User: The target is intraflagellar transport protein 25 homolog: MFDVALKSAGAQVVLATSSDANYPPENIIDGDQETFWASTGLFPQEFIVTFSSMMSLQRIEIACFNVKKISFQTSKETEPLNFEDVLEKELDATDNTLQQEEFPVNNKRATHLRVIIESGYDHFVSVHRLSINGNAIHG

The starting binder is a nanobody: QLQLVESGGGLVQAGGSMRLSCAASRNILNYIVGWHRQAPGKQRELVAKILGDLTYYADSVKGRFTISRDNTKNTVYLQMNSLKVEDTAVYYCAAYKVKRAPEYWGQGTQVTVSS

Modelled complex:
Amino acid sequence: MFDVALKSAGAQVVLATSSDANYPPENIIDGDQETFWASTGLFPQEFIVTFSSMMSLQRIEIACFNVKKISFQTSKETEPLNFEDVLEKELDATDNTLQQEEFPVNNKRATHLRVIIESGYDHFVSVHRLSINGNAIHG
Amino acid sequence: QLQLVESGGGLVQAGGSMRLSCAASRNILNYIVGWHRQAPGKQRELVAKILGDLTYYADSVKGRFTISRDNTKNTVYLQMNSLKVEDTAVYYCAAYKVKRAPEYWGQGTQVTVSS
Repeated sequence: MFDVALKSAGAQVVLATSSDANYPPENIIDGDQETFWASTGLFPQEFIVTFSSMMSLQRIEIACFNVKKISFQTSKETEPLNFEDVLEKELDATDNTLQQEEFPVNNKRATHLRVIIESGYDHFVSVHRLSINGNAIHG
Repeated sequence: QLQLVESGGGLVQAGGSMRLSCAASRNILNYIVGWHRQAPGKQRELVAKILGDLTYYADSVKGRFTISRDNTKNTVYLQMNSLKVEDTAVYYCAAYKVKRAPEYWGQGTQVTVSS
């Protein structure tokens, strides 16, 4: 298993609903929690990660701040279309620390992951890292 | 350690304009910087805040106040237009990393709006 969401593994953020040049969405997948993508509180906000190929996803991990309700969707298509629901969760607020969350998804096949921030605890929210344990699926 | 110094306060007539400045002792790009105000006998309240180019305004000032940043001077500005008597307060600059609460505060600058 490896982190299928890393930019160095060929993943790309292909959509983000908010972008500031200082906190770009590529910071979500650079493997560095010191960098982050920042978004407004005009919920919902979302981003889409496209993997280098079809992957089997085992566990999603996210480091974020001020996120309240979050949803995950996947697509198996060549294009980031026709997403299906995977899970949603209301995260606990944290005091001066990152929210470190992990979600087992148990062999979910996907070419794209859509992450939706439905609500937050503050006017700005941030995503510092997305990590996904998974494997490439050989054809 | 981050130091913040407010300036630009004073007396202004209702309907007038004023610009406050918050000068930081070092680079504040990765900080949320905000203006808060405290009127006599009232609790301190958030007025506006900025992170990079992302902004937020309290409903009471939206459309009248503009927050902006000059990264070359490590300075955040609050442009206050169409001032009302109820805008009279001490205005404080505050900064914090992407967290829930301000870490660093300036000493405040008085803004008085006369009729």

What is the site like?

Advisor: It spans target strands and loops, mixing aromatic residues such as Tyr23, Phe36, Phe65 and Phe124 with acidic ones such as Asp20, Glu34, Asp95 and Asp122. Numbering is sequential along each chain, with no antibody scheme. All structures and binding effects here are computed predictions, not measurements. Each mutant is compared with the reference, the best design so far.

User: What does K49D+G52D+Y56N do in CDR2?

Advisor: It is predicted to weaken binding. It adds two acids and removes an aromatic ring, but neither it nor the start can be placed reliably on the target, so contacts offer no explanation.

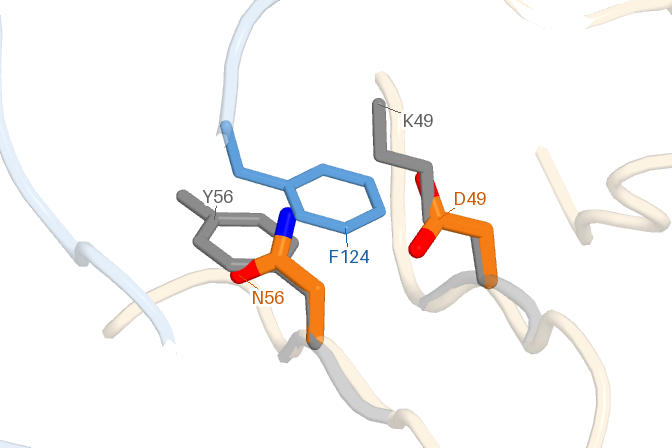
K49D and Y56N near target Phe124, with the old binder overlaid on the new pose, old side chains gray, new ones orange and target residues blue. Only one of the repeated predictions is pictured each time, with dashes for its possible hydrogen bonds; some don't hold up in repeat predictions, and the text doesn't count them.

User: And G52Y+D53R+V98A?

Advisor: This is predicted to be deleterious. CDR2 gains bulk and reverses a charge while a CDR3 side chain shrinks, and the binding geometry stays uncertain.

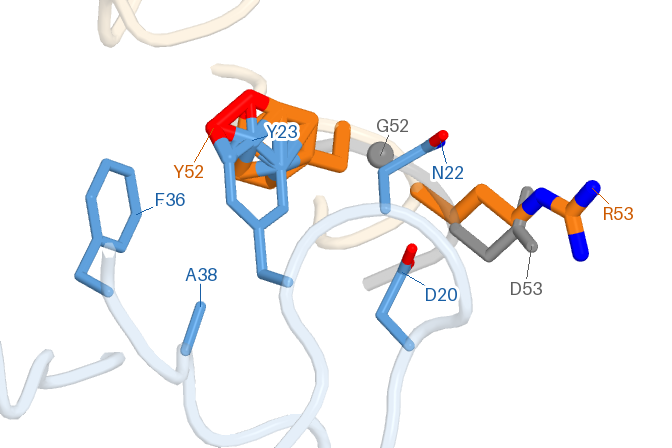
G52Y and D53R with target Asp20, Asn22 and Tyr23.

User: What about G52N+R100Y?

Advisor: The pair is predicted to diminish binding. It replaces a flexible CDR2 glycine and a positive CDR3 residue, again with no dependable structure to interpret.

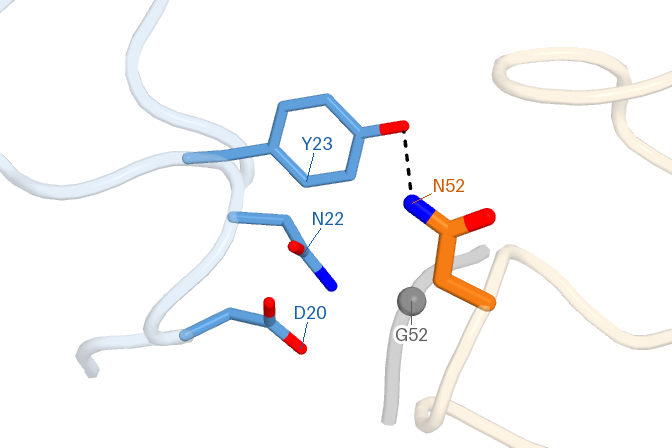
G52N beside target Asp20, Asn22 and Tyr23.

User: How does L51Y fare?

Advisor: It is predicted to weaken binding. A larger, more polar aromatic replaces a CDR2 leucine, but its contacts cannot be assigned.

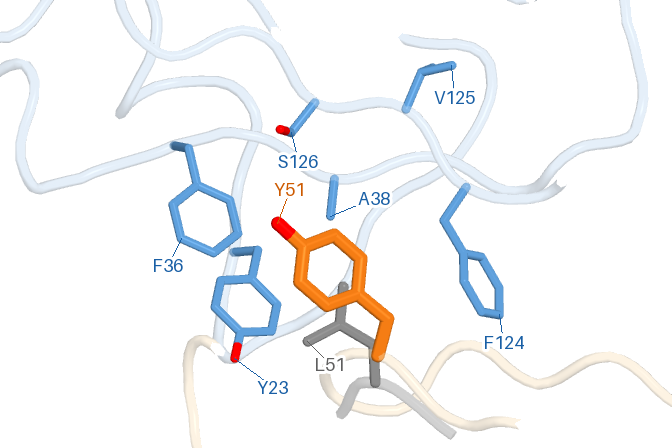
L51Y with target Tyr23, Phe36 and Phe124.

User: And K49W?

Advisor: Exchanging this CDR2 charge for a bulky ring is predicted to be deleterious. The pose remains unresolved, and the start is still the reference.

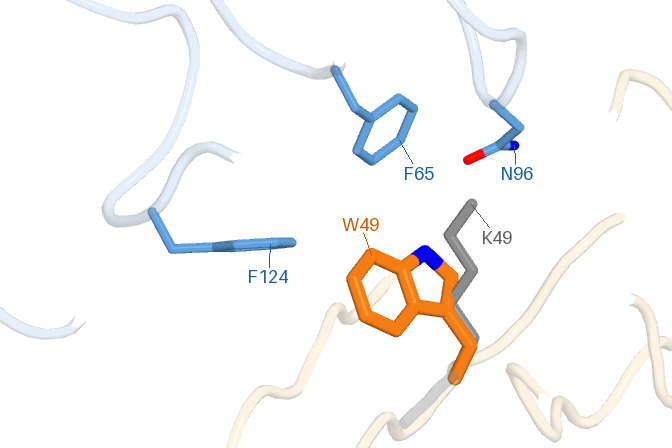
K49W with target Phe65, Asn96 and Phe124, the old binder overlaid on the new pose.

User: What happens with Y96Q in CDR3?

Advisor: It is predicted to strengthen binding and becomes the reference. The nanobody now adopts a well-defined pose, although its Gln96 only grazes target Asn96. That contact hardly explains the gain; perhaps the larger tyrosine keeps the loop from settling against the target.

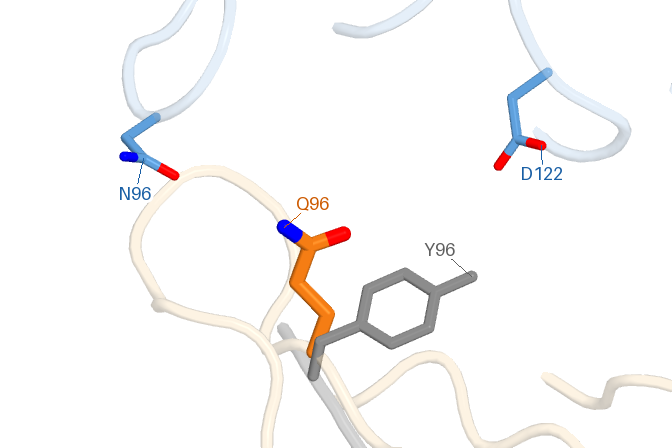
Y96Q near target Asn96 and Asp122.

User: From there, what does D53L+Y56D do?

Advisor: It is predicted to weaken binding greatly. In the reference, binder Asp53 has a backbone hydrogen bond with target Asp20, despite their like charges, while binder Tyr56 rests against target His123 and hydrogen-bonds to it. The mutant has no reliable pose, so any relief of repulsion appears to be outweighed.

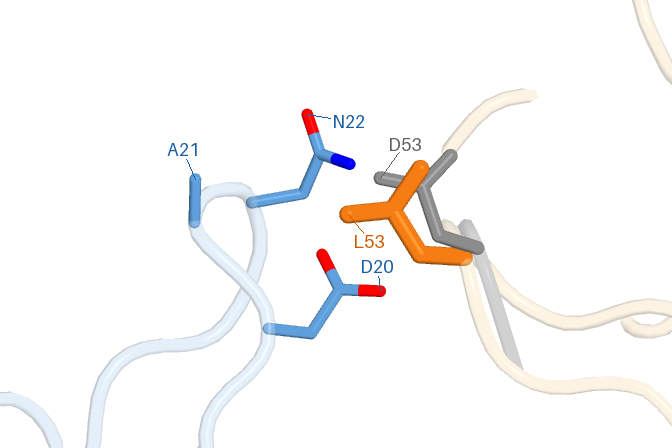
D53L near target Asp20, Ala21 and Asn22, with the mutant overlaid on the reference pose.

User: And L51F+Y56T+K99V?

Advisor: This is predicted to be strongly deleterious. In the reference, binder Leu51 lies against target Tyr23 and Phe124, Tyr56 engages target His123, and Lys99 forms a salt bridge with target Glu34. With all three replaced, the defined pose disappears, and no single mutation can be blamed.

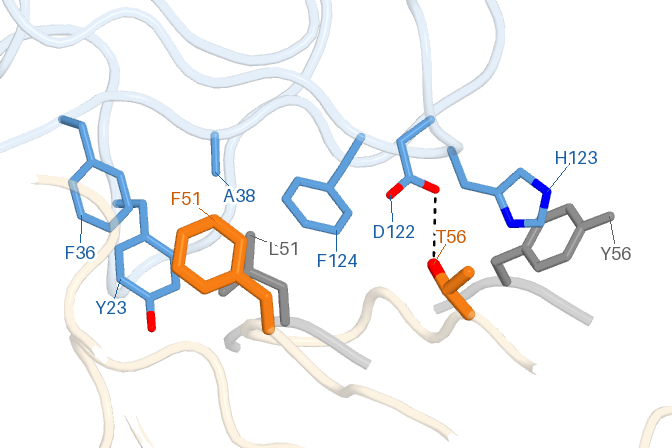
L51F and Y56T with target Tyr23, His123 and Phe124.

User: What about L54I+V98I?

Advisor: The pair is predicted to diminish binding. Binder Leu54 contacts target Asp20, Ala38, Ser39, Thr40 and Phe124, and isoleucine loses Ser39. Binder position 98 still meets target Phe36, and Tyr56 gains contact with target Phe124. Branching nearer the backbone may fit position 54 less well, though added bulk at 98 could also matter.

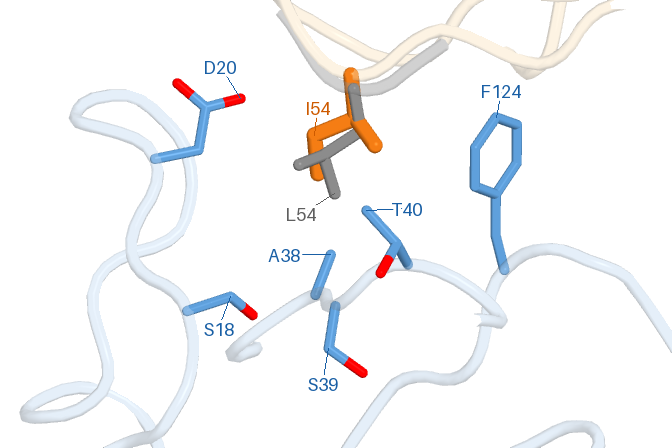
L54I with target Asp20, Ala38, Ser39, Thr40 and Phe124.

User: What does G52D do alone?

Advisor: It is predicted to diminish binding sharply. Binder Gly52 makes a backbone hydrogen bond to target Tyr23, whereas the mutant cannot be placed with confidence. The loop may need glycine's small size or flexibility, and nearby target Asp20 could repel an added acid.

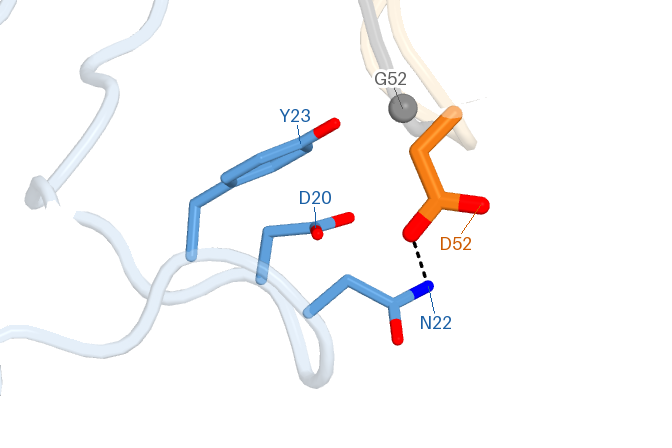
G52D beside target Asp20, Asn22 and Tyr23.

User: How about L29I+K99G+P102E?

Advisor: This is predicted to boost binding greatly, and all three mutations enter the reference. Binder Lys99 gives up its salt bridge to target Glu34 and its packing against target Leu98, but Gly99 forms a backbone-to-backbone hydrogen bond with that leucine. Binder Gln96 also settles against target Asn96.

In CDR1, Ile29 keeps the contact with target Asn22 and the backbone hydrogen bond to target Tyr23, but loses leucine's packing against that tyrosine. Binder position 102 has no persistent target contact before or after. Glycine may let CDR3 approach the target backbone more closely, although its contribution is not isolated.

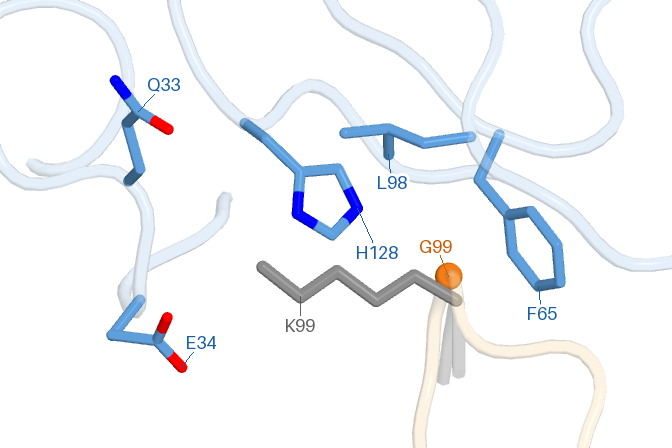
K99G with target Glu34, Phe65 and Leu98.

User: What does N30L+Y56H+R100S do?

Advisor: It is predicted to weaken binding. Binder position 30 still touches target Phe36, and new hydrogen bonds join His56 to target His123, and both Gln96 and the Ser100 backbone to target Asn96. However, the salt bridge from binder Arg100 to target Glu34 is gone. That loss may outweigh the additions, particularly with binder Lys99 already replaced.

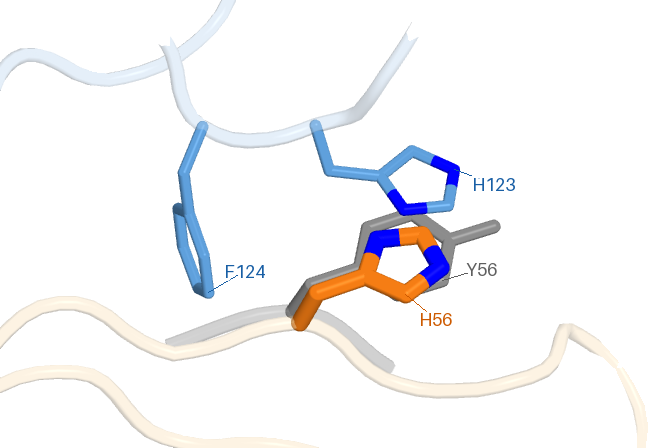
Y56H with target His123 and Phe124.

User: And V98F?

Advisor: This mutation is predicted to be strongly deleterious. Binder Val98 sits against target Phe36 and Phe65. Phenylalanine keeps both and also reaches target Ser126, so lost contacts at this position are no explanation. The ring probably crowds a space suited to a small hydrophobic side chain.

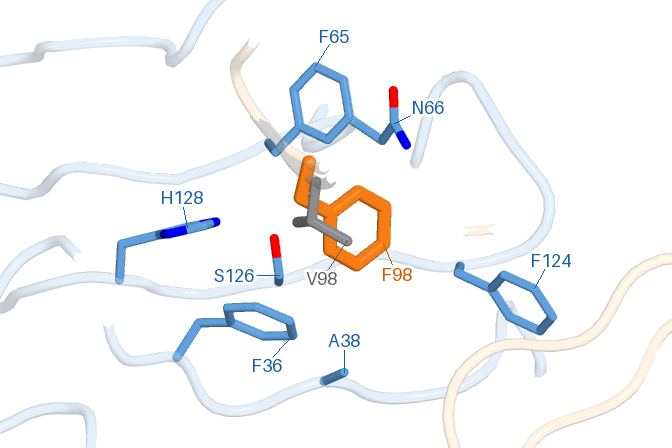
V98F with target Phe36, Phe65 and Ser126.

User: What about L54M+A101Q?

Advisor: Together they are predicted to strengthen binding, and both are carried forward. Binder Met54 retains leucine's contacts with target Ala38, Ser39, Thr40 and Phe124 and, relative to this reference, adds target Asp20 and Tyr23. Its flexible, unbranched chain may follow that surface better.

Binder Gln101 keeps alanine's backbone hydrogen bond with target Asn96, adding a hydrogen bond to target Asp95 and packing against target Thr97. Binder Arg100 gains a backbone bond to target Asn96 too. Either mutation could supply the benefit.

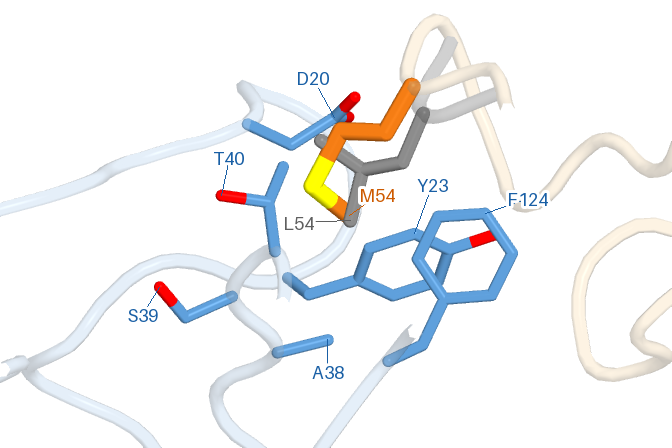
L54M with target Asp20, Tyr23, Ala38, Ser39, Thr40 and Phe124.

User: How does G52K+Q101M fare?

Advisor: It is predicted to weaken binding severely, leaving no trustworthy pose. Methionine cannot reproduce the amide hydrogen bonding available to binder Gln101 near target Asp95, and lysine adds bulk where Gly52 bonds to target Tyr23. Given G52D, the difficulty at 52 may be having a side chain at all, whatever its charge.

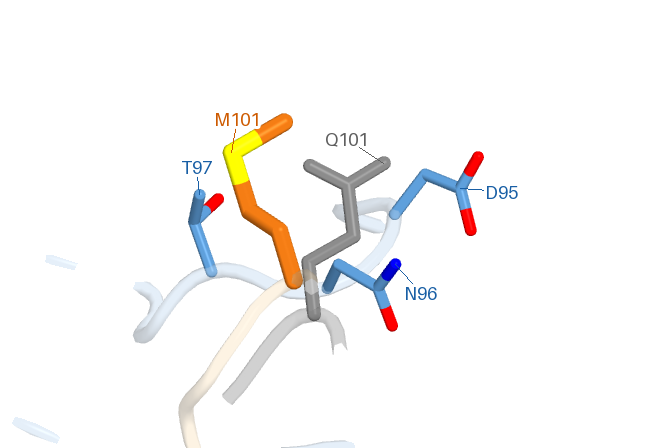
Q101M with target Asp95, Asn96 and Thr97.

User: And L51F+D53N+Y56L?

Advisor: This is predicted to diminish binding greatly. Binder Phe51 adds target Phe36 to leucine's contacts, and Ile32 reaches target Phe65, but much of CDR2 lets go. Asn53 loses the bond to target Asp20, and Leu56 only brushes target Asp122 and His123. Unchanged binder residues suffer too: Lys49 loses target His123 hydrogen bonding and Phe124 packing, and Gly52 loses its bond to target Tyr23. This suggests that the loop shifts.

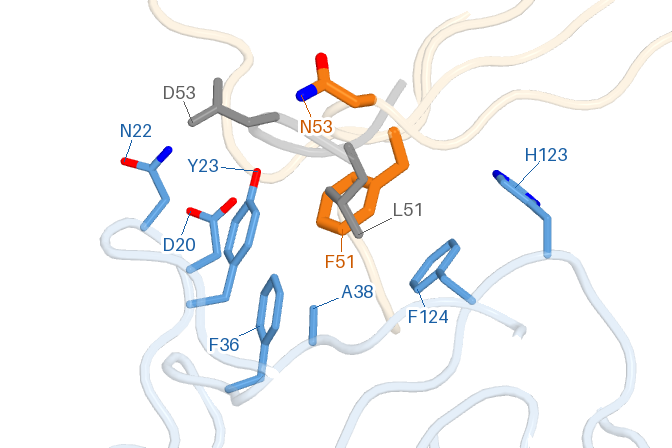
L51F and D53N with target Asp20, Tyr23, Phe36 and Phe124.

User: What does M54I+Q101A do?

Advisor: It is predicted to be strongly deleterious. Binder Ile54 loses target Tyr23 and Ser39, while Ala101 loses target Asp95 and Thr97, keeping only its backbone bond with target Asn96. Binder Arg100 loses its own bond to that asparagine. Tyr56 gains target Phe124, but the reach of the two longer side chains seems to matter more.

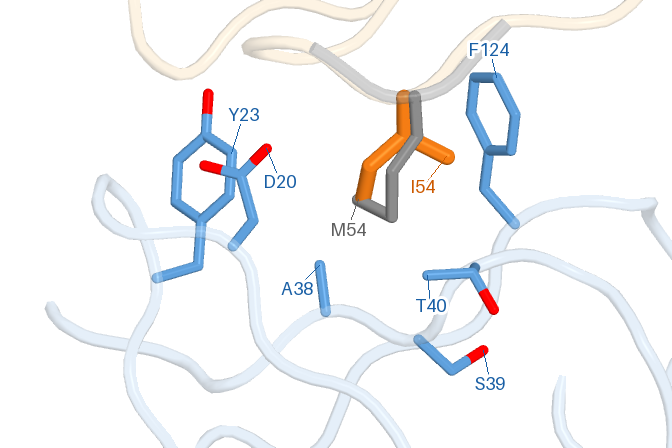
M54I with target Asp20, Tyr23, Ser39 and Phe124.

User: Which design is best overall?

Advisor: The one carrying L29I+L54M+Y96Q+K99G+A101Q+P102E, which is predicted to bind far better than the start: QLQLVESGGGLVQAGGSMRLSCAASRNIINYIVGWHRQAPGKQRELVAKILGDMTYYADSVKGRFTISRDNTKNTVYLQMNSLKVEDTAVYYCAAQKVGRQEEYWGQGTQVTVSS

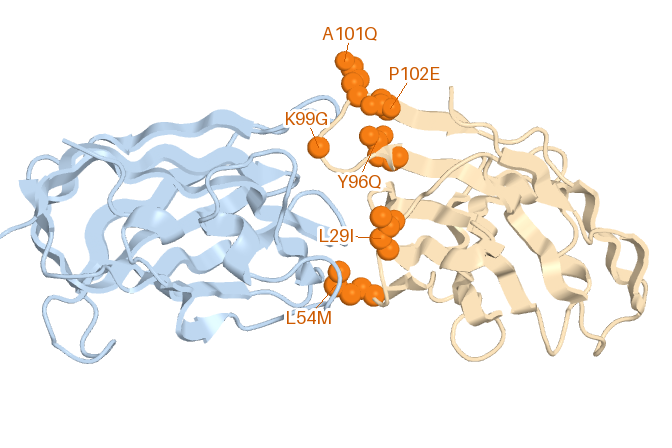
The whole final complex, with the target pale blue, the binder pale orange and side chains that differ from the start as orange spheres.

User: What does this target want from a binder?

Advisor: The predictions favor an interface carried by CDR2 and CDR3, supported by CDR1 residues Ile29, Asn30 and Ile32. In CDR2, they favor Lys49 paired with target Asp122, Leu51 and flexible Met54 against target Tyr23 and Phe124, glycine at 52, Asp53 with its backbone bond to target Asp20, and Tyr56 against target His123.

In CDR3, they favor glutamine over tyrosine at 96, compact Val98 against target Phe36 and Phe65, positive Arg100 for target Glu34, and polar Gln101 for target Asp95. The binder backbone from Gly99 to Gln101 pairs with target Asn96 and Leu98.

They disfavor a side chain at binder position 52, aromatic rings at 49, 51 and 98, and, on the weaker evidence of combined mutations, isoleucine at 54 or replacing Tyr56. Extra contacts appear to help only when the side chain fits and the surrounding polar bonds survive.